Mutating a minibinder against a Staphylococcus MarR family regulatory protein

The target is a MarR family regulatory protein from Staphylococcus, with the sequence MTNYAVQTIREIQEIALKSKFDANEAIQDLGLSAQQGRIIKYIYTHQDQSVSQKDLADYFNVSTASIGGSLKVLEKHNYIKRTRKHENARQYDIIVLPLGESIIDDFDKKIKENNEKYKSFLSEEDFKTLHELLVKIKTQF

The starting binder has the sequence MKIILILKIMMLISEMEDVIEDYNMMKEAEGEDSPEFKEFAKDAKDNLREISEKIYEVLEELEQQ

Backbone model:
């Protein structure tokens, strides 16, 4: 019983690492990392609500310094722009530029295609059960 | 709990990988001699040090369990 709990957490860890590697490989020819793609997409879907660097750090569960670096790379490549919409010069609104919009569809398509291979690993019924169990575990964090 | 702490370490390592990828992309885009890259590189190195310190703190907590 205790043996299976520890083994299961290790398996989740290994699957997560392989999944990240697979995703980066799948979008490699787009010239951005999977995390960068997820950041652009998050900004695009939420930009009417004023997206901050802190919002991104909280959502992705990483430091604001890490997000800050990613945003500088994305801005350098003209995928996003930081703008000050208010007289309060300390805060930025982040918007997705046309080049960033065009790459989101390609990113989503490649990630979806990459994830299709996982469908054959288990039956739909087994995936449903696994999903429910993983959600139970996740809510303990 | 030991398992939760191990998962935290792996997430911090994943964060470091993302920082390193950003570093390499900025270096390619700006060039090593660019003032903008030199500032970016300094910030990236400071950030990696902070992430390493978080990993060390988790390892210390793990030893007490």
């Amino acid at each position: 019983m205790t043996n299976y709990a520890v083994q299961t957490i290790r398996e989740i860890q290994e699957i997560a690492l392989k999944s990240k590697f697979d995703a980066n490989e799948a979008i490699q020819d787009l010239g951005l990392s999977a995390q960068q793609g997820r950041i652009i997409k998050y900004i695009y879907t939420h930009q009417d609500q004023s997206v901050s660097q802190k919002d991104l750090a909280d959502y992705f569960n990483v430091s604001t310094a890490s997000i800050g670096g990613s945003l500088k790379v994305l801005e350098k490549h003209n995928y996003i722009k930081r703008t000050r919409k208010h007289e309060n010069a300390r805060q930025y609104d982040i918007i997705v530029l046309p080049l960033g919009e065009s790459i989101i569809d390609d990113f989503d398509k490649k990630i979806k295609e990459n994830n299709e291979k996982y469908k054959s690993f288990l039956s739909e019924e087994d995936f449903k059960t696994l999903h429910e169990l993983l959600v139970k575990i996740k809510t303990q964090f | 709990m030991k398992i939760i702490l191990i998962l935290k370490i792996m997430m911090l390592i994943s964060e470091m990988e993302d920082v390193i990828e950003d570093y390499n992309m900025m270096k390619e885009a700006e060039g090593e001699d660019s003032p903008e890259f030199k500032e970016f590189a300094k910030d990236a190195k400071d950030n990696l040090r902070e992430i390493s310190e978080k990993i060390y703190e988790v390892l210390e907590e793990l030893e007490q369990q």

All structures and outcomes here come from computed predictions of the interface, and none reflects a measured affinity.

What happens when the starting binder receives M10N, E15A and K54R? Predicted binding is greatly reduced, and the mutant cannot be placed reliably on the target. In the binder's first helix, M10 lies against target Q13 and L17, while E15 rests on target V62 and S66 and hydrogen-bonds to S63 and S66. Alanine cannot make those side-chain bonds, and asparagine offers less nonpolar surface than methionine. K54, in the second helix, only grazes target S63. The starting design remains the current lead.

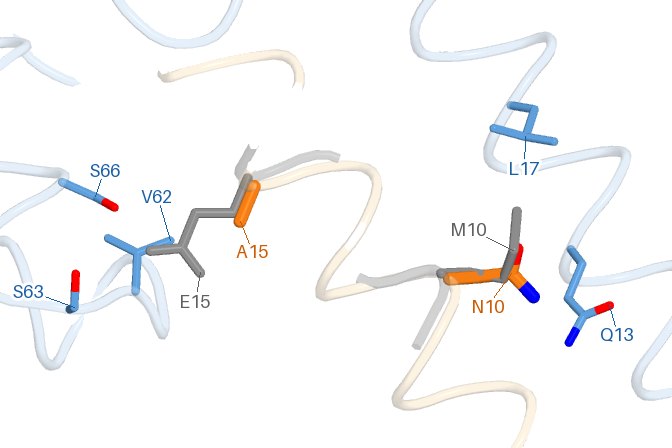
Binder mutations E15A and M10N near target Q13, L17, V62, S63 and S66, with old side chains in gray, new ones in orange and target residues in blue. These views use one predicted model apiece and draw its polar contacts as dashes; the text counts only contacts that most of the models share.

How does a mutant with E17W and N47I compare? It is predicted to bind more weakly. In the first helix, W17 lies against target K20 and F21, where glutamate only brushed K20. In the second, I47 touches target A65 and S66 but cannot keep asparagine's hydrogen bond to S66. Binder E36 gains a salt bridge to target K76, while binder V19 and A29 lose contacts. The added nonpolar surface may not repay these losses.

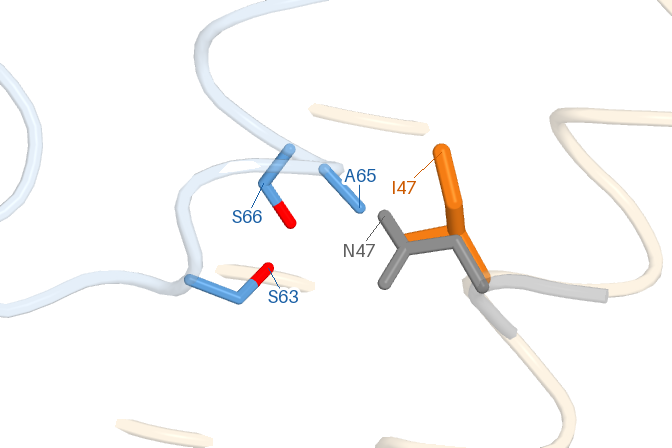
Binder mutation N47I beside target S63, A65 and S66.

What do D22Y, E30D and N47L do together? The modelled interface deteriorates sharply, leaving no dependable binding position. D22, in the first helix, hydrogen-bonds to target Q36 and to both the side chain and backbone of S70, an arrangement that a bulky tyrosine is unlikely to reproduce. E30D shortens the side chain that pairs with target K76, and N47L removes the amide that bonds to target S66. Any of them could contribute.

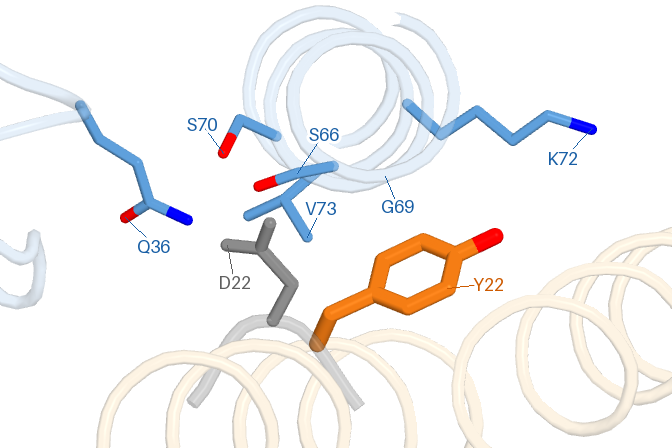
Binder mutation D22Y among target Q36, S66, G69, S70, K72 and V73.

What is the effect of E30Q with F40W? The pair is predicted to weaken binding, and the mutant's placement is uncertain. Glutamine lacks the charge behind E30's salt bridge to target K76. F40, in the second helix, sits against target G69, K72 and V73, where the larger tryptophan may be hard to accommodate.

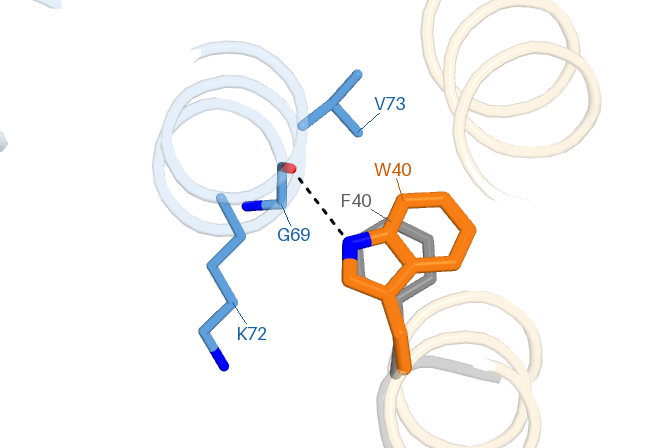
Binder mutation F40W beside target G69, K72 and V73.

How does the binder fare with E15S, M26E and F40I? It becomes a much poorer predicted binder, with no trustworthy arrangement on the target. Serine is probably too short to reach E15's partners, target S63 and S66. M26E puts a charge on a first-helix side chain that lies along target K72, V73 and K76, which might suit the lysines but not the valine. F40I removes the flat ring from the same patch.

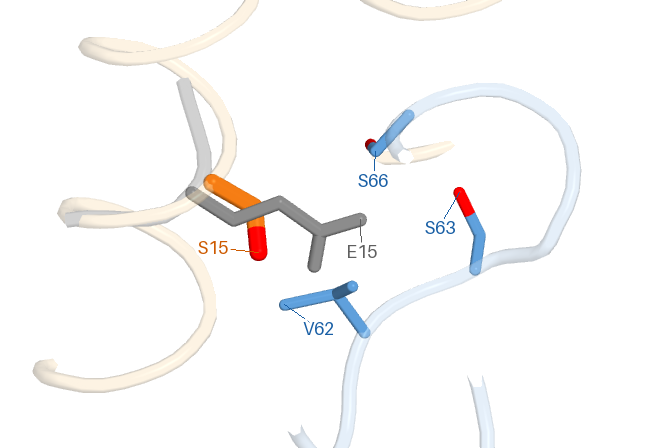
Binder mutation E15S near target V62, S63 and S66, with the mutant laid onto the earlier design's pose.

What follows from E15N and F40Y? Predicted binding is reduced. Y40 keeps the ring's contacts with target G69, K72 and V73, and adds a hydrogen bond to the G69 backbone. The shorter, neutral N15 touches only target V62, giving up the bonds to S63 and S66, and binder V19 also loses touch with S66. The losses around these serines plausibly outweigh the new bond.

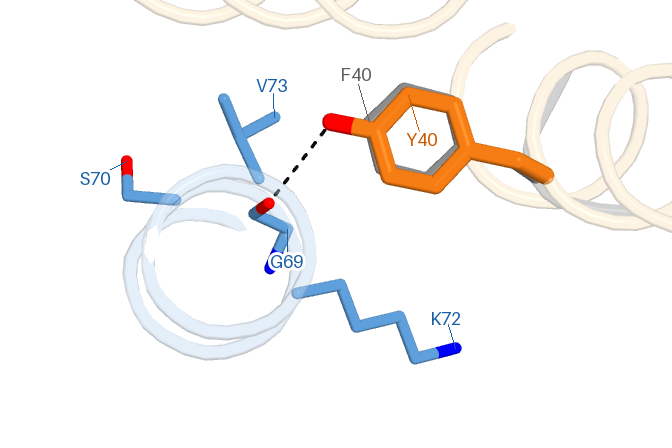
Binder mutation F40Y beside target G69, S70, K72 and V73.

What comes of combining E15K and K54Y? This mutant is predicted to bind far more weakly, and the model cannot settle on how it sits. Lysine reverses the charge at position 15 and cannot accept hydrogen bonds from target S63 and S66. That seems the likelier cause, since binder K54 has only marginal contact, though a bulky tyrosine there could also interfere.

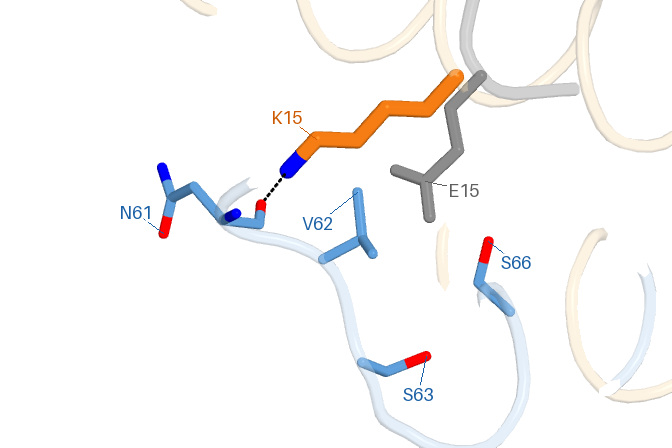
Binder mutation E15K near target N61, V62, S63 and S66.

How do I3M, M10Y and E15S affect the interface? Predicted binding is heavily reduced, with no convincing model of the complex. I3, near the start of the first helix, meets the nonpolar target residues V6 and I9. Methionine keeps its greasy character but changes its shape, while M10Y puts a rigid ring where a flexible chain met target Q13 and L17. Serine again replaces the glutamate at position 15, so neither of the other mutations can be judged alone.

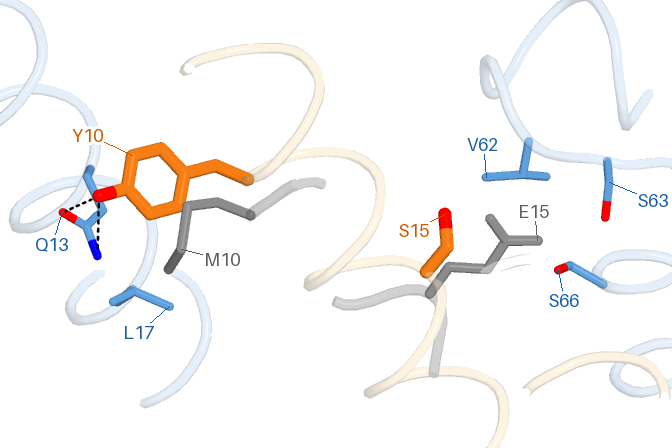
Binder mutations E15S and M10Y near target Q13, L17, V62, S63 and S66.

What results from L7G and E15M? They are predicted to weaken binding severely, and no reliable placement emerges. Glycine removes the side chain that meets target Q13 and F141, and may also loosen the first helix. Methionine has roughly glutamate's reach but lacks the carboxylate that bonds to target S63 and S66.

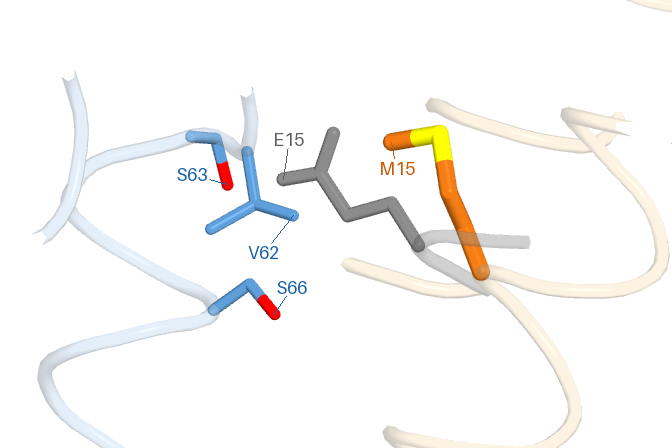
Binder mutation E15M near target V62, S63 and S66.

What about I6L, D22Y and D43Y? The mutant is a poorer predicted binder, and its position on the target is in doubt. I6L is a conservative change at a first-helix site that only skims target Q13. The tyrosines are more drastic, replacing the aspartate that bonds to target Q36 and S70 and the second-helix aspartate that forms a salt bridge with target K72.

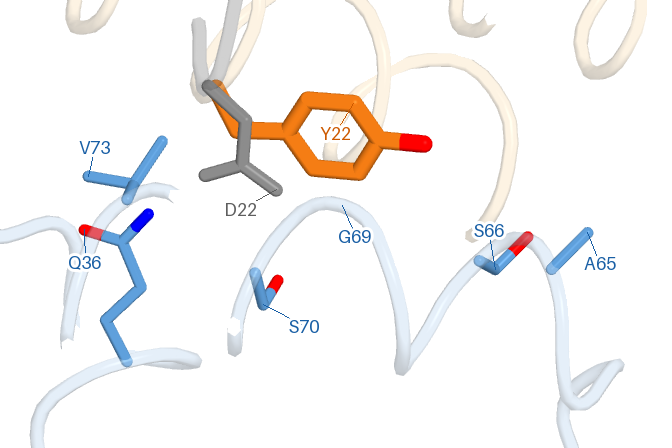
Binder mutation D22Y among target Q36, A65, S66, G69, S70 and V73.

How does the binder respond to V19I and E30D? The modelled interface deteriorates. In the first helix, I19 touches target S66 just as valine does. D30 keeps the salt bridge to target K76 but loses glutamate's additional close contact with that lysine, and binder F40 loses contact with target V73. The shorter acid may fit less snugly, although the larger isoleucine could share the blame.

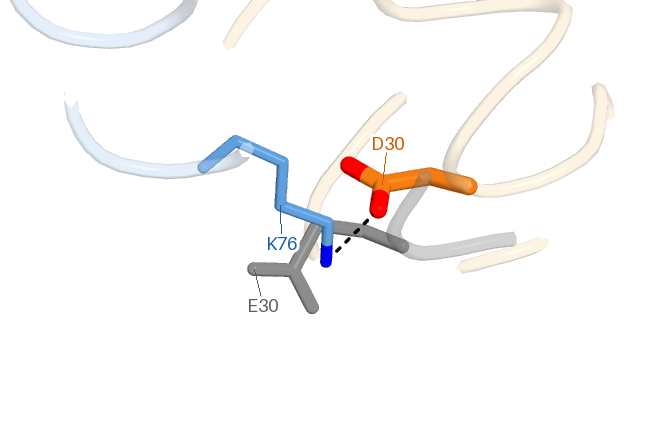
Binder mutation E30D beside target K76.

What do E17D and E21T bring? Predicted binding is essentially unchanged. D17 forms a salt bridge with target K20, which glutamate only brushed, while position 21, a turn further along the helix, stays at the fringe of target S33. Binder M10 loses contact with target L17, perhaps offsetting the gain. The starting design is still the current lead.

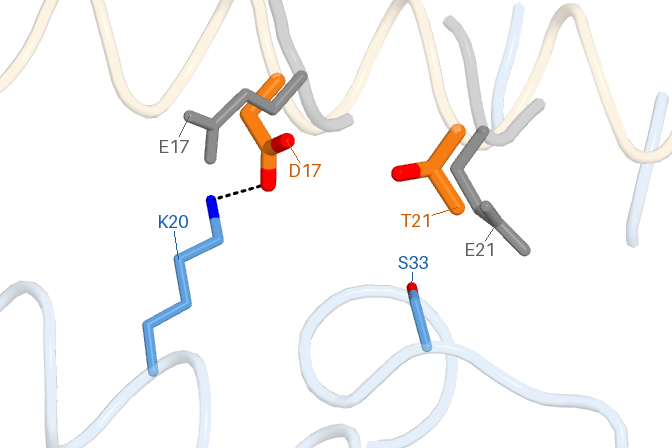
Binder mutations E17D and E21T near target K20 and S33.

What happens with A29I and F40Y? Predicted binding is improved, and this mutant becomes the current lead. Late in the first helix, the larger I29 reaches target H77 as well as K76. Y40 again hydrogen-bonds to the backbone of target G69 and lies against G69 and K72, though it loses V73, and binder M10 loses target L17. Both new side chains may help. The result also suggests that E15N was the liability in the earlier pairing with F40Y.

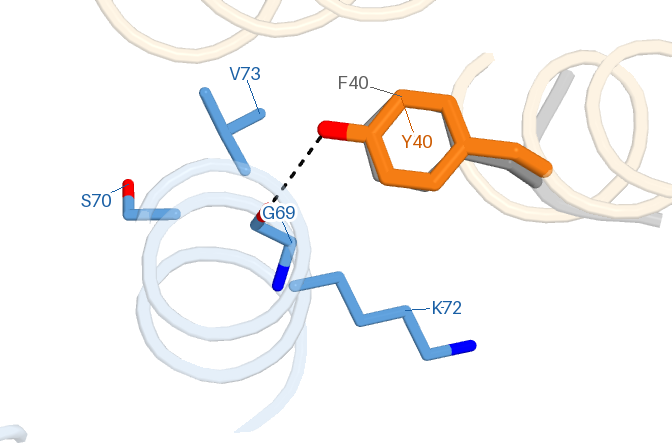
Binder mutation F40Y with target G69, S70, K72 and V73.

How does the current lead fare with E21D and Y23V? It is predicted to bind more tightly, so both mutations are carried forward. D21 touches target S33, as E21 does in the current lead, and neither tyrosine nor valine at first-helix position 23 has a lasting contact with the target. These contacts do not explain the gain. A small shift of the helix might, since binder D18 regains its salt bridge with target K20 and binder M25 reaches target H77, while binder V19 leaves target S66.

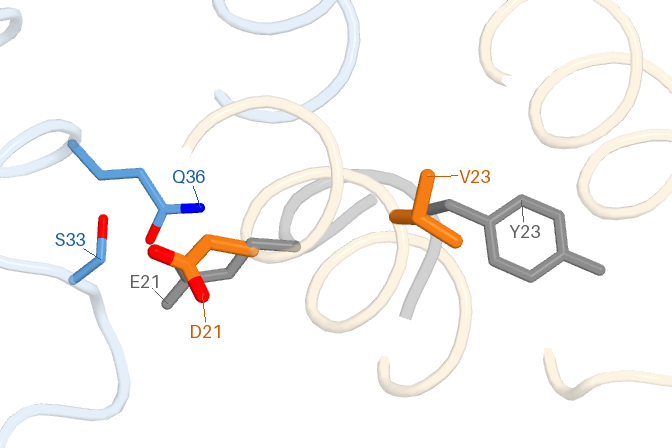
Binder mutations E21D and Y23V near target S33 and Q36.

What do I3F and E17L do to the current lead? Predicted binding is reduced, and neither is kept. I3 now nestles against target A5, V6 and I9, whereas phenylalanine, despite its size, touches only I9. E17 now forms a salt bridge with target K20, which leucine replaces with simple contact. Poorer shape matching and the lost charge pair are both plausible causes.

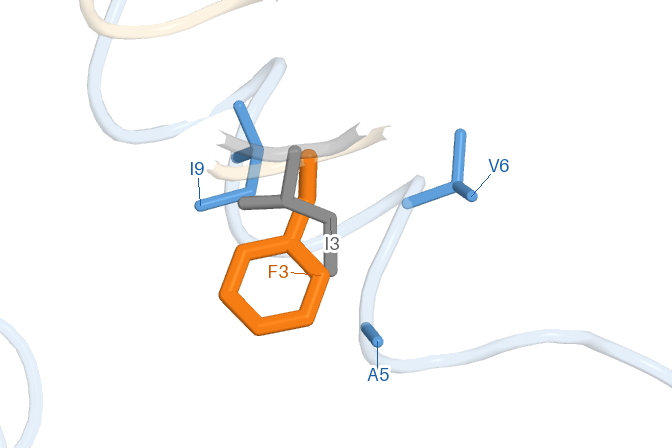
Binder mutation I3F beside target A5, V6 and I9.

What is the outcome of I29L with E36Y? The modelled interface deteriorates greatly, with no credible placement, and the current lead stands. Leucine branches differently from the isoleucine that meets target K76 and H77. Tyrosine removes the charge of E36, in the second helix, which forms a salt bridge with target K76 in the current lead. Both mutations alter the surroundings of the same lysine, and their effects cannot be separated.

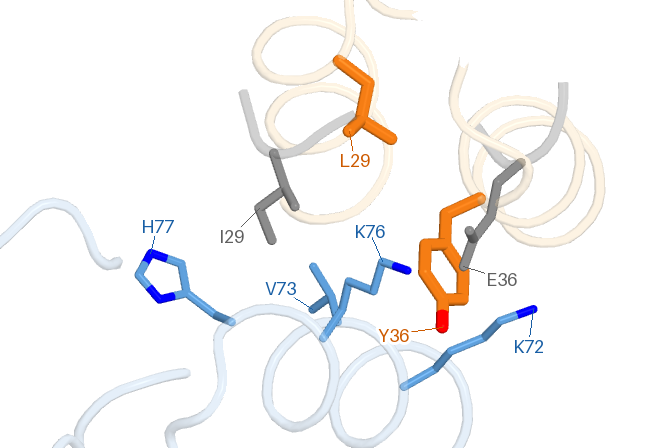
Binder mutations E36Y and I29L near target K72, V73, K76 and H77, with the mutant laid onto the earlier design's pose.

What do I6S, S14L and L59E do together? The modelled interface improves, and all three join the current lead. S6 hydrogen-bonds to target Q13, where isoleucine has no persistent contact. Further along the first helix, L14 gives up serine's hydrogen bonds to target K20 and only grazes L17 and K20. Position 59, in the second helix, stays clear of the target, while binder E36 gains close contact with target K76. The new bond may help, as may leucine's preference for helices, but no mutation can be credited alone.

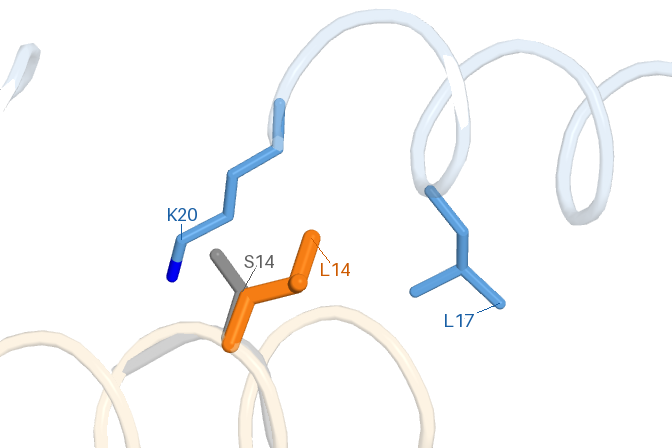
Binder mutation S14L beside target L17 and K20.

The best design overall carries I6S, S14L, E21D, Y23V, A29I, F40Y and L59E. It is a far better predicted binder than the starting design, and its interface is modelled with confidence. Its sequence is MKIILSLKIMMLILEMEDVIDDVNMMKEIEGEDSPEFKEYAKDAKDNLREISEKIYEVEEELEQQ

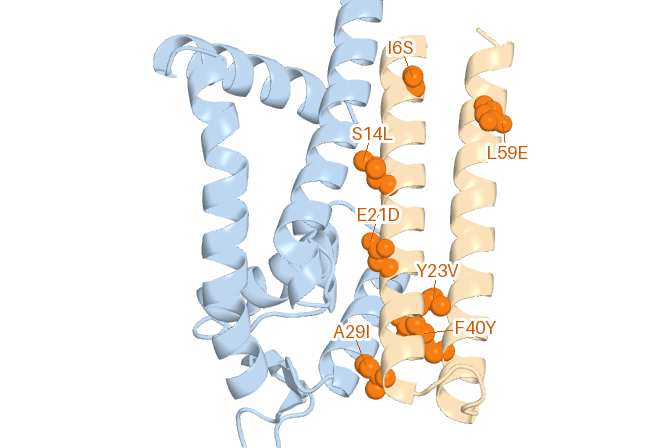
The whole final complex, with the target in pale blue, the binder in pale orange and the side chains that differ from the start as orange spheres.

The predictions favor a binder that keeps glutamate at position 15 for target S63 and S66, aspartate at 22 for target Q36 and S70, and asparagine at 47 for target S66. Every mutant altering one of these is a poorer predicted binder, although each also carries other mutations. The favored designs meet the target's lysines with acids, at binder positions 17 and 18 for K20, and with glutamates at 30 and 36 for K76.

Around these polar contacts, the predictions favor fitted nonpolar side chains: binder I3, I4, L7 and M10 for the target's N-terminal helix and F141, and binder M25, M26 and I29 for target V73, K76 and H77. Tyrosine at 40 and serine at 6 supply hydrogen bonds to target G69 and Q13. The changes to avoid, on these predictions, are shortening or neutralizing E15 or E30, putting greasy side chains at 17 or 47, and introducing large rings at 3, 10, 22 or 36.